# Notebook: a nanobody against the E86 corner of RsfS

Glutamate E86 is the residue to watch on this target. It lies in a helix, carries a negative charge, and offers both its side chain and its backbone to a binder. Around it the site is mixed: greasy L33 and L87, the loop proline P138, acidic E26 and E38, and basic R29, R41 and K85.

The target is the ribosomal silencing factor RsfS from a Planctomycetota bacterium, possibly one domain of it. Proteins of this family bind the large ribosomal subunit and hinder its joining with the small one. The binder is a nanobody, a single antibody domain that reaches its target mainly through three loops, CDR1 to CDR3. Residues are numbered sequentially along each chain, not by an antibody scheme.

Every structure and every verdict on binding here is computed; nothing has been measured.

Target sequence: MCQCYCCHSSSNSTSKFRLKATNNKENARALALGLAHEAFRLKGENIRALDVSDFLYITDYFVIITAQSMRQTKAIAEALQITAKELTSSKGVIEGKASSSWLLADFGSVVVHVLTEESREFYDLDVLWDDAEELQLPDAE

Starting nanobody: EVQLVESGGGVVQPGGSLRLSCVASRINFRTEAMAWYRQTPGNQRDWLATILASESTNYADSVKGRFTVSRDNAKNTVYLQMNSLRPEDTALYYCRDYVHGYWGQGTLVTVSS

The two are predicted to dock like this:
Amino acid sequence: MCQCYCCHSSSNSTSKFRLKATNNKENARALALGLAHEAFRLKGENIRALDVSDFLYITDYFVIITAQSMRQTKAIAEALQITAKELTSSKGVIEGKASSSWLLADFGSVVVHVLTEESREFYDLDVLWDDAEELQLPDAE
Amino acid sequence: EVQLVESGGGVVQPGGSLRLSCVASRINFRTEAMAWYRQTPGNQRDWLATILASESTNYADSVKGRFTVSRDNAKNTVYLQMNSLRPEDTALYYCRDYVHGYWGQGTLVTVSS
């Protein structure tokens, strides 16, 4: 299973990653769901929140969001930073170019992928994690 | 339908205290993160405080030390204890549910000498 993001963040400090992985999973779930809702409010589509904690050491949840344009990837990622600060006191780190078809927002216990539909299909992230348990999201509610 | 109902607003002198309540219905309150915001005319809503299901809390710098958020899961209620109130705290106060994104109708707090 490819964990390319984890390779990027692998320093020689396992205590930092262990601390993030031992964060209260209840708090990580609240963060994932809050981020998913904010993406929905901004008209993000096909939003999935995946429990990856059994497969990855360094994070608990992935949130995968389809944006309608490269401009919307930026708008969603920036709004997620505000929500994350409210929930965790940290704005996290956005990786990728501001006008990118794929932005990654790293909030530690939750990692968010915001992609245009074309990029989501090309990189096929959904299939890589199809064994992960998916959180139930309130759709129109 | 989900409802959030704020109460406890009123008129108070500078330096005074108020406790706001927000009663939530038709959500799974025990598992939901809740927040307080406020709004003055012509401005966007400002975030004040968040409380998680774990009861971990986070505060905006402008209210840290003066405001305390808490929750009572048995009553599906989140509270905002506001102390050392100032005229600039005059606003319409809202509670919010992060998972569903609902807002209440707000409760008005007026701080005037």

In the starting model, several binder residues converge on the target's E86. Y37 and Y98 hydrogen-bond to it, W47 lies against it, and T50 and N58 hydrogen-bond to its backbone. CDR3 also places R96 in a salt bridge with E38, and V99 and H100 against P138. In CDR2, L52 and S54 both meet N27. Each design below changes the incumbent, meaning the best design so far.

## V99I

Bearing the V99I substitution, the binder is predicted to bind the target more strongly, and it becomes the new incumbent. Position 99 is in CDR3, where the valine rests against the target's L33 and P138. Isoleucine touches the same two residues. The likely reason is size: one extra carbon lets a greasy side chain fill more of a greasy patch without giving up any contact.

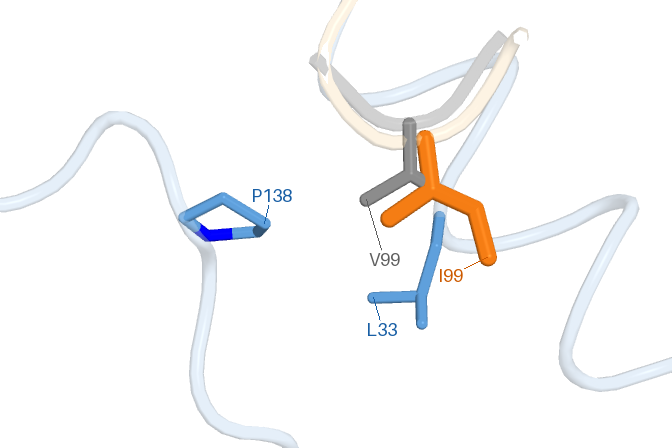
Close-up of V99I, with the old side chain in gray, the new one in orange and the target's L33 and P138 in blue. The close-ups each come from a single predicted structure, whose polar contacts are dashed; only those that persist from model to model count as bonds in the text.

## T50I with G101T

Evaluated together on the V99I design, T50I and G101T give a binder predicted to bind far more weakly than the incumbent, so neither is carried forward. T50, in CDR2, hydrogen-bonds to the backbone of the target's E86 and also touches E86 and L87. G101, in CDR3, only grazes H37. The new complex is not modelled with confidence, so its contacts cannot be read. Isoleucine has no polar group with which to replace the threonine's hydrogen bond, which may be part of the trouble, but the pair does not show which substitution does the harm.

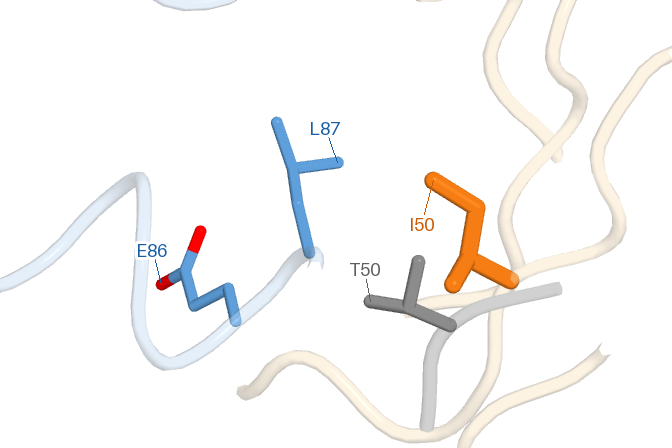
Close-up of T50I, with the target's E86 and L87.

## L52G with Y98R

The variant with L52G and Y98R is built from the same incumbent. Toward the target, it is predicted to be much the weaker binder, and it is set aside. L52, in CDR2, lies against the target's N27. Y98, in CDR3, touches T83, E86 and L87 and hydrogen-bonds to E86. The model settles on no reliable placement for the changed binder. Glycine removes the whole leucine side chain, and arginine replaces an aromatic ring with a charged chain; either could plausibly be costly, and this design cannot separate them.

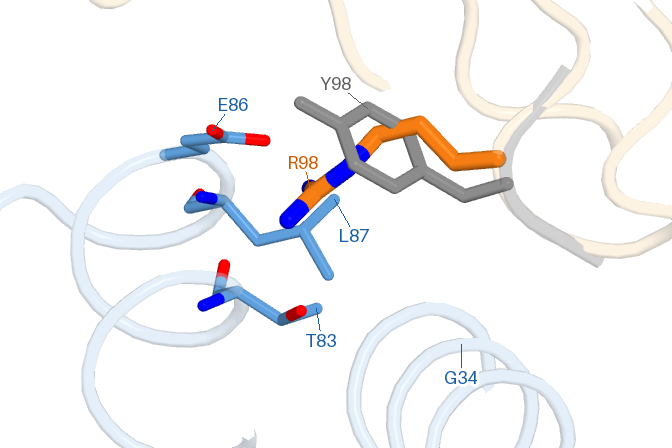
Close-up of Y98R, the variant laid onto the earlier design's pose, with the target's G34, T83, E86 and L87.

## T31I with S54T

There is reason to expect, from the modelling, that T31I and S54T together make binding to the target stronger, and both are carried forward. Position 31 is in CDR1 and has no steady contact with the target before or after. Position 54 is in CDR2, where the serine hydrogen-bonds to the target's N27. Threonine keeps that bond and also packs against E26 and N27. Its extra methyl group probably accounts for the added packing. That makes S54T the easier half to explain, though the pair was only tried together and T31I may contribute too.

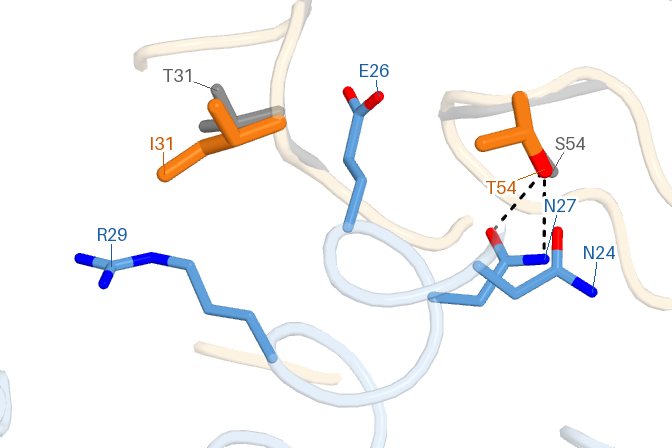
Close-up of T31I and S54T, with the target's N24, E26, N27 and R29.

## N28S

Bearing the N28S substitution, the binder is predicted to bind the target more strongly, and it becomes the incumbent. Residue 28 is in CDR1 and makes no steady contact with the target, either as asparagine or as serine. The differences appear elsewhere. R30 now forms a salt bridge with the target's E26, E32 forms one with R29, and N58 hydrogen-bonds to the backbone of K85. In exchange, T50 and Y98 no longer pack on E86, and N58 loses its bond to the backbone of L87. The gain may come from this rearrangement, but no contact of residue 28 itself explains it.

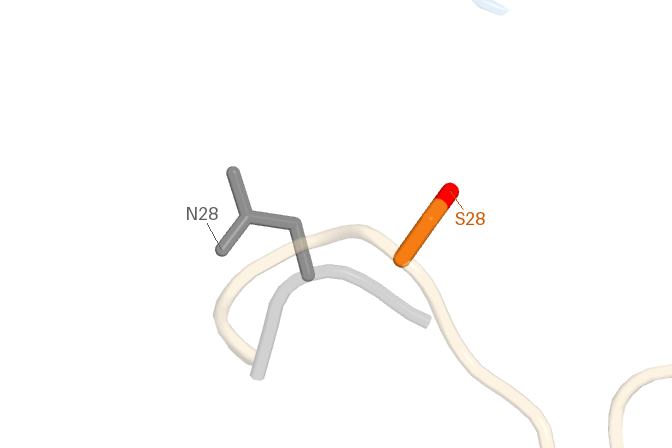
Close-up of N28S, the old binder laid onto the new pose, with no target residue close enough to be drawn.

## L52P

Evaluated on the N28S design, L52P gives a binder predicted to bind far more weakly than the incumbent, which stays in place. The leucine in CDR2 lies against the target's N27. With proline there, the modelled complex is too uncertain for its contacts to be trusted. Proline is smaller than leucine and stiffens the backbone, so the loop may lose both a useful side chain and its shape. This is a single substitution, so the predicted loss belongs to position 52.

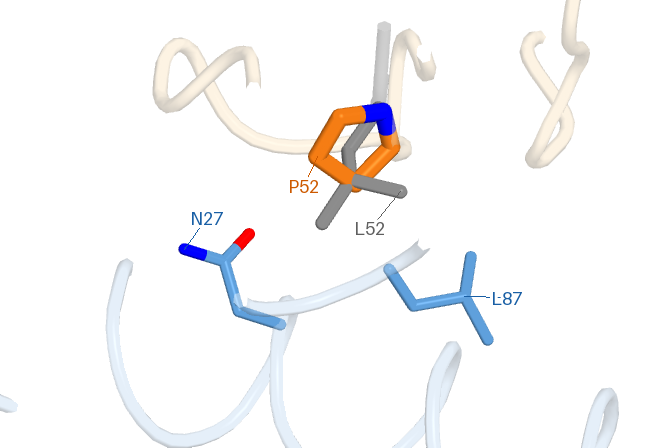
Close-up of L52P, the variant laid onto the earlier design's pose, with the target's N27 and L87.

## Y98P

The Y98P variant is built from the same incumbent. Toward the target, it is predicted to be the weaker binder, and it is not kept. In the incumbent, the CDR3 tyrosine packs against the target's T83 and L87 and hydrogen-bonds to E86. Proline does little more than graze G34, H37 and L87. The effects spread: T50 loses its packing on L87, and R96 loses its salt bridges with both E38 and E86. Proline has neither an aromatic ring nor a hydroxyl, so it probably cannot stand in for tyrosine's mix of packing and polar contact.

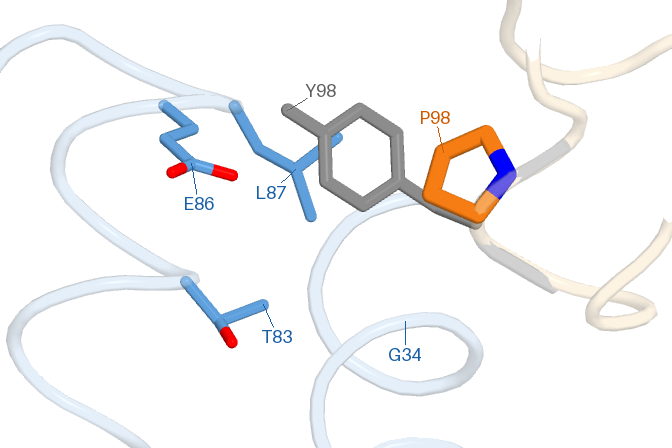
Close-up of Y98P, with the target's G34, T83, E86 and L87.

## E32N with E55G

There is reason to expect that E32N and E55G together make binding to the target far weaker, on the model's evidence, and the incumbent stands. E32, in CDR1, forms a salt bridge with the target's R29; asparagine has no charge and makes no steady contact. E55, in CDR2, has no steady contact before or after. The neighboring R30 also loses its salt bridge with E26, while T50 gains packing on E86. Losing the negative charge opposite R29 is a plausible cause, but E55G is present as well and its share is unknown.

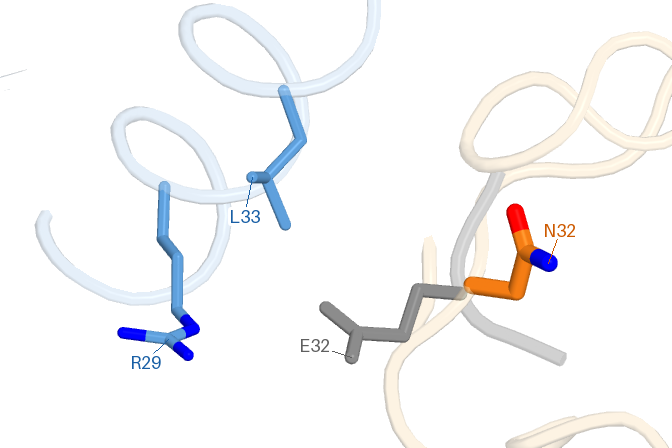
Close-up of E32N, with the target's R29 and L33.

## N58P with H100Y

Bearing the N58P and H100Y substitutions, the binder is predicted to bind the target far less strongly, and the incumbent is unchanged. N58, at the end of CDR2, hydrogen-bonds to the backbone of the target's K85 and E86 and packs on S89. H100, in CDR3, lies against P138. No trustworthy arrangement emerges for the altered complex. Proline lacks asparagine's polar side chain and so cannot make those hydrogen bonds, but with H100Y alongside, this design alone does not settle the blame.

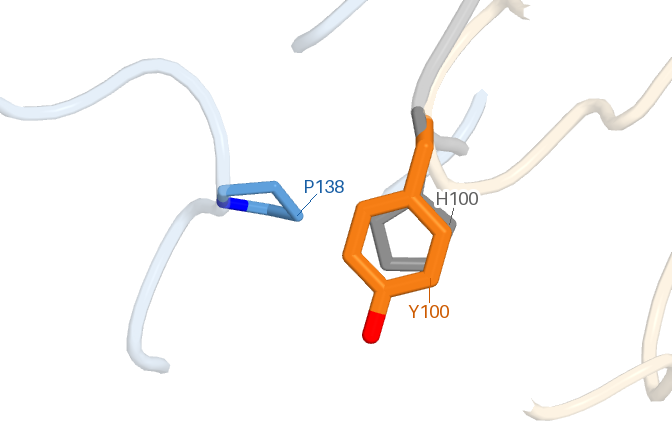
Close-up of H100Y, the variant laid onto the earlier design's pose, with the target's P138.

## N58G

Evaluated alone, N58G gives a binder predicted to bind far more weakly than the incumbent, and it is dropped. The asparagine's partners are the same: the backbone of the target's K85 and E86, and S89. Glycine has no side chain to reach any of them, and again the model finds no dependable pose. Because nothing else changes, this result ties a large predicted loss to position 58 itself. It also makes N58P a credible culprit in the previous pair, while leaving H100Y unjudged.

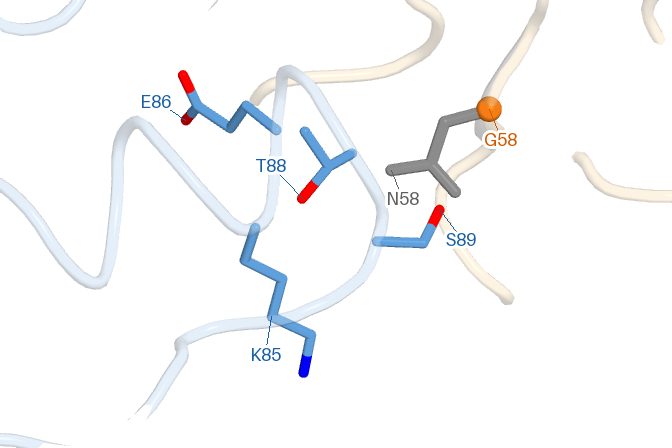
Close-up of N58G, with the target's K85, E86, T88 and S89.

## G101S

The G101S variant is built from the same incumbent. Toward the target, it is predicted to be the weaker binder, so the glycine stays. G101, in CDR3, only skims the target's H37, whereas serine forms a hydrogen bond to it. On contacts alone this looks like a gain, so the listed interactions do not explain the result. One possibility is that even a small added side chain is unwelcome here. A new hydrogen bond is no guarantee of a better predicted interface.

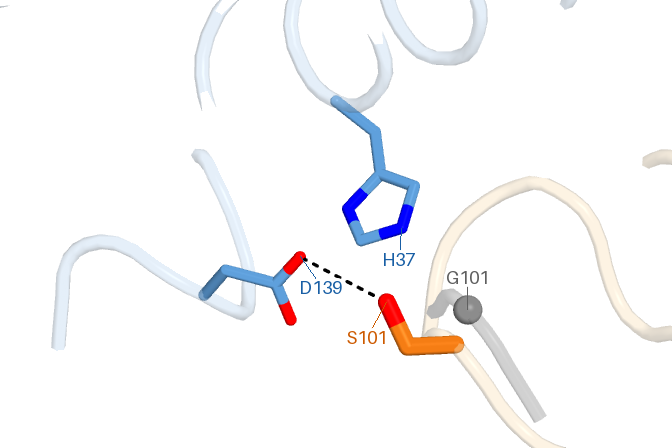
Close-up of G101S, with the target's H37 and D139.

## R30K

There is reason to expect that R30K makes binding to the target neither stronger nor weaker, as far as the computation can tell, and the incumbent is kept. The CDR1 arginine forms a salt bridge with the target's E26. Lysine keeps the positive charge but makes no steady contact in the model. Since the bridge disappears at no clear cost, it probably contributes little to the predicted strength.

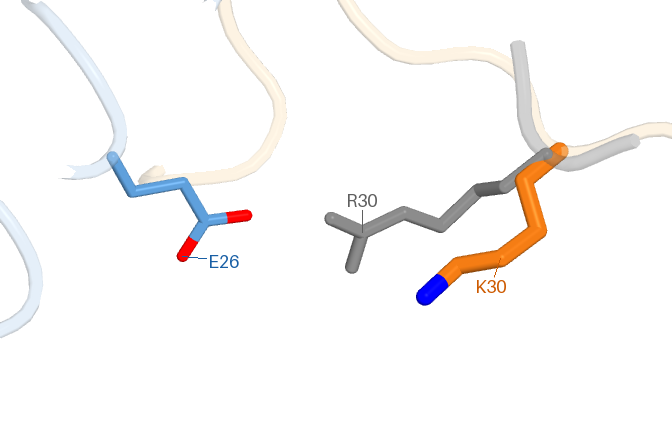
Close-up of R30K, with the target's E26.

## Y98I

Bearing the Y98I substitution, the binder is predicted to bind the target less strongly, and the incumbent holds. Isoleucine still packs on the target's L87, but the contact with T83 and the hydrogen bond to E86 are gone. Nearby, Y37 gains packing on E86, while T50 loses L87 and R96 loses both of its salt bridges. A greasy side chain serves only the greasy half of this spot, which is the likely weakness.

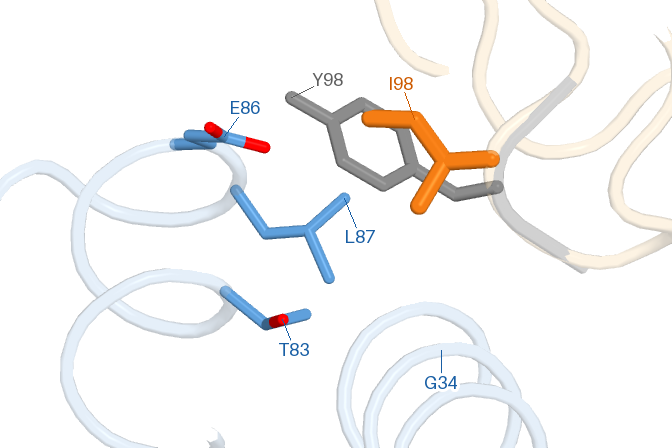
Close-up of Y98I, with the target's G34, T83, E86 and L87.

## Y98W

Evaluated on the same incumbent, Y98W gives a binder predicted to bind far more weakly, and it is rejected. The contacts of residue 98 alone would suggest otherwise. Tryptophan keeps the hydrogen bond to the target's E86 and the packing on T83 and L87, and it adds H37 and E38. The backbone of I99 also gains a hydrogen bond to H37. Against this, R96 loses its salt bridges with E38 and E86. Tryptophan is larger than tyrosine, and the extra bulk may disturb the neighbors more than its own contacts repay.

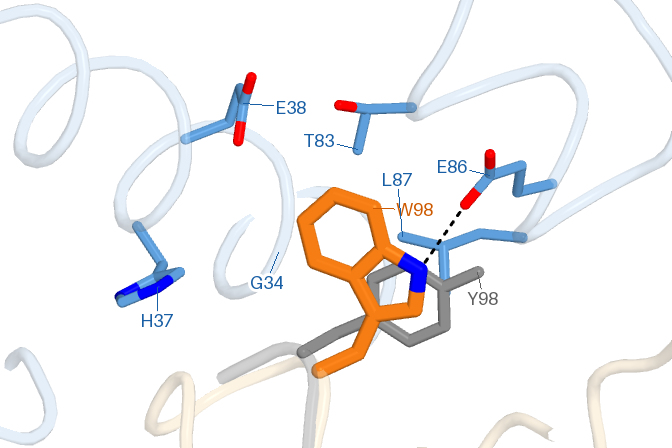
Close-up of Y98W, with the target's G34, H37, E38, T83, E86 and L87.

## T54S with I99Q

The variant with T54S and I99Q is built from the same incumbent. Toward the target, it is predicted to be the weaker binder, and both positions keep their residues. Serine at 54 retains the hydrogen bond to the target's N27 but loses the packing on E26 and N27. Glutamine at 99 still touches L33 and hydrogen-bonds to the backbone of A30, but it leaves P138. R30 and E32 pick up some packing, on E26 and A30. Both substitutions give up nonpolar contact, which may be the shared cause, though their shares cannot be told apart.

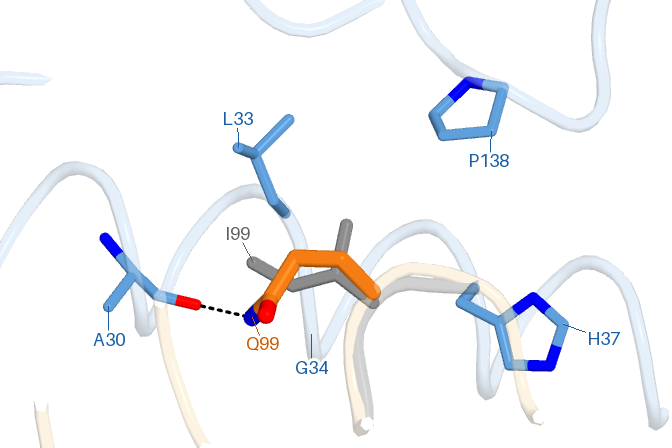
Close-up of I99Q, with the target's A30, L33, G34, H37 and P138.

## Y98H

There is reason to expect that Y98H makes binding to the target weaker, according to the model, so tyrosine remains. Histidine is aromatic and polar, and it keeps the hydrogen bond to the target's E86 while packing on E86 and L87. It loses T83, and R96 again loses its bridges to E38 and E86, although Y37 gains packing on E86. The smaller ring probably covers less of the surface than tyrosine does.

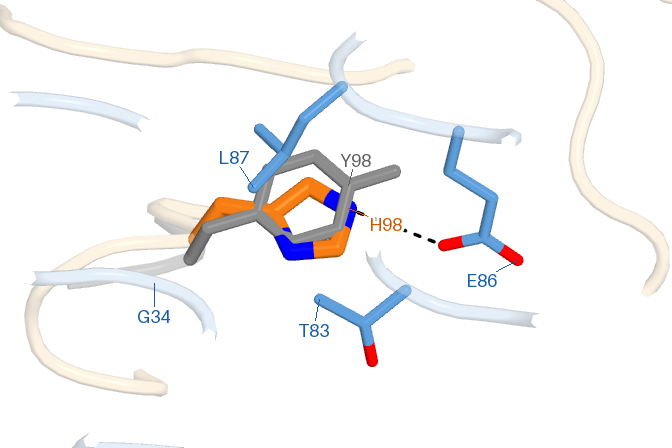
Close-up of Y98H, with the target's G34, T83, E86 and L87.

## R30Q with S56Y

Bearing the R30Q and S56Y substitutions, the binder is predicted to bind the target with about the same strength, and the incumbent is kept. Glutamine at 30, in CDR1, has no charge and loses the salt bridge with the target's E26. Tyrosine at 56, in CDR2, goes from grazing N27 to packing on T88 and hydrogen-bonding to its backbone. The new contacts bring no visible net benefit. Either both changes matter little or they offset each other; the R30K result leans toward the first reading for position 30.

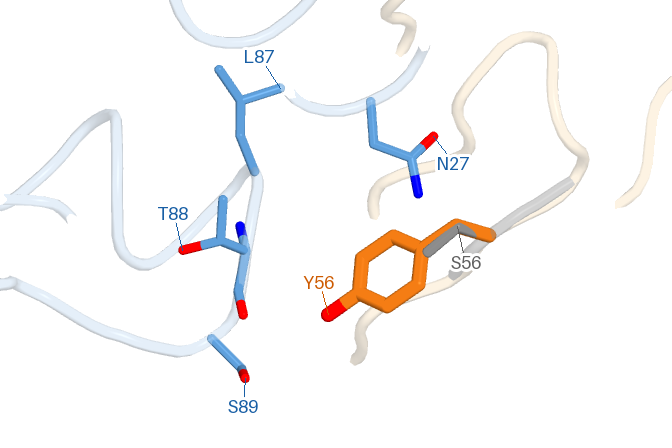
Close-up of S56Y, with the target's N27, L87, T88 and S89.

## Y98K

Evaluated on the same incumbent, Y98K gives a binder predicted to bind more weakly, and it is not adopted. Lysine forms a salt bridge with the target's E86 and packs on L87, an apparently sensible pairing of opposite charges. But T83 is lost, R96 gives up its bridges to E38 and E86, and N58 loses its bond to the backbone of E86 while gaining packing on T88. One likely reading is that a second positive charge near R96 competes for the same acidic partner.

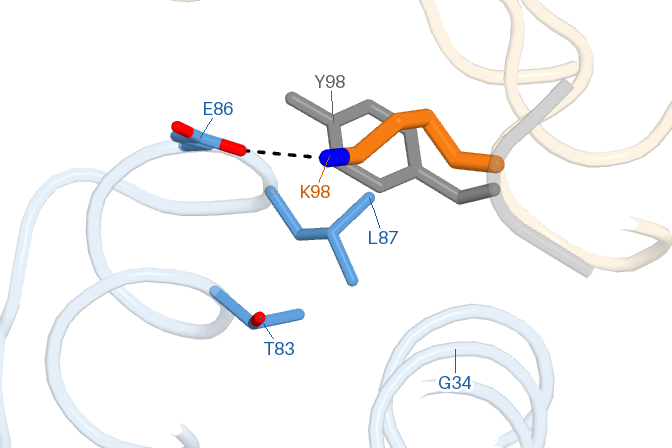
Close-up of Y98K, with the target's G34, T83, E86 and L87.

## The final design

The best design is the one reached with N28S. It carries four substitutions relative to the start, N28S, T31I, S54T and V99I, and is predicted to bind far more strongly than the starting nanobody. Its modelled interface is a confident one.

Final nanobody: EVQLVESGGGVVQPGGSLRLSCVASRISFRIEAMAWYRQTPGNQRDWLATILATESTNYADSVKGRFTVSRDNAKNTVYLQMNSLRPEDTALYYCRDYIHGYWGQGTLVTVSS

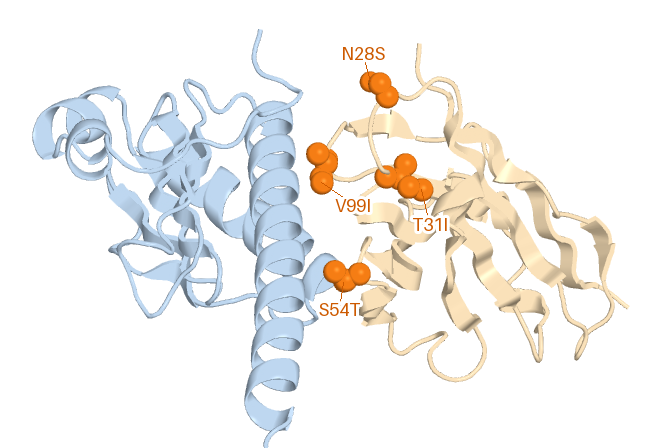
The whole final complex, with the target in pale blue, the binder in pale orange and the side chains that differ from the start shown as orange spheres.

## What this target wants from a binder

The predictions favor tyrosine at position 98, where an aromatic ring meets T83 and L87 and a polar group reaches E86. Proline, isoleucine, tryptophan, histidine and lysine are all predicted to be worse there, and each also costs R96 its salt bridges with E38 and E86. Keeping R96 free to make those bridges therefore looks wise, although R96 itself is never varied.

Position 58 calls for asparagine, whose side chain reaches the backbone of K85 and E86; losing it is predicted to be very costly. Position 52 favors leucine against N27, and proline there is a large predicted loss. Position 99 suits a branched, greasy side chain against L33 and P138, with isoleucine ahead of valine. Position 101 is best left as glycine.

Other lessons carry more doubt because the substitutions came in pairs. Threonine at 54 seems to suit N27 and E26, threonine at 50 seems worth keeping for the backbone of E86, and a negative charge at 32 seems useful opposite R29. Serine at 28 helps for reasons the contacts do not reveal. Position 30 looks tolerant, since its salt bridge with E26 can go at no clear predicted cost.

What to avoid is trading a well-fitted side chain for one that merely adds contacts. G101S, Y98W and Y98K each gain an interaction with the target, and each is still predicted to bind more weakly.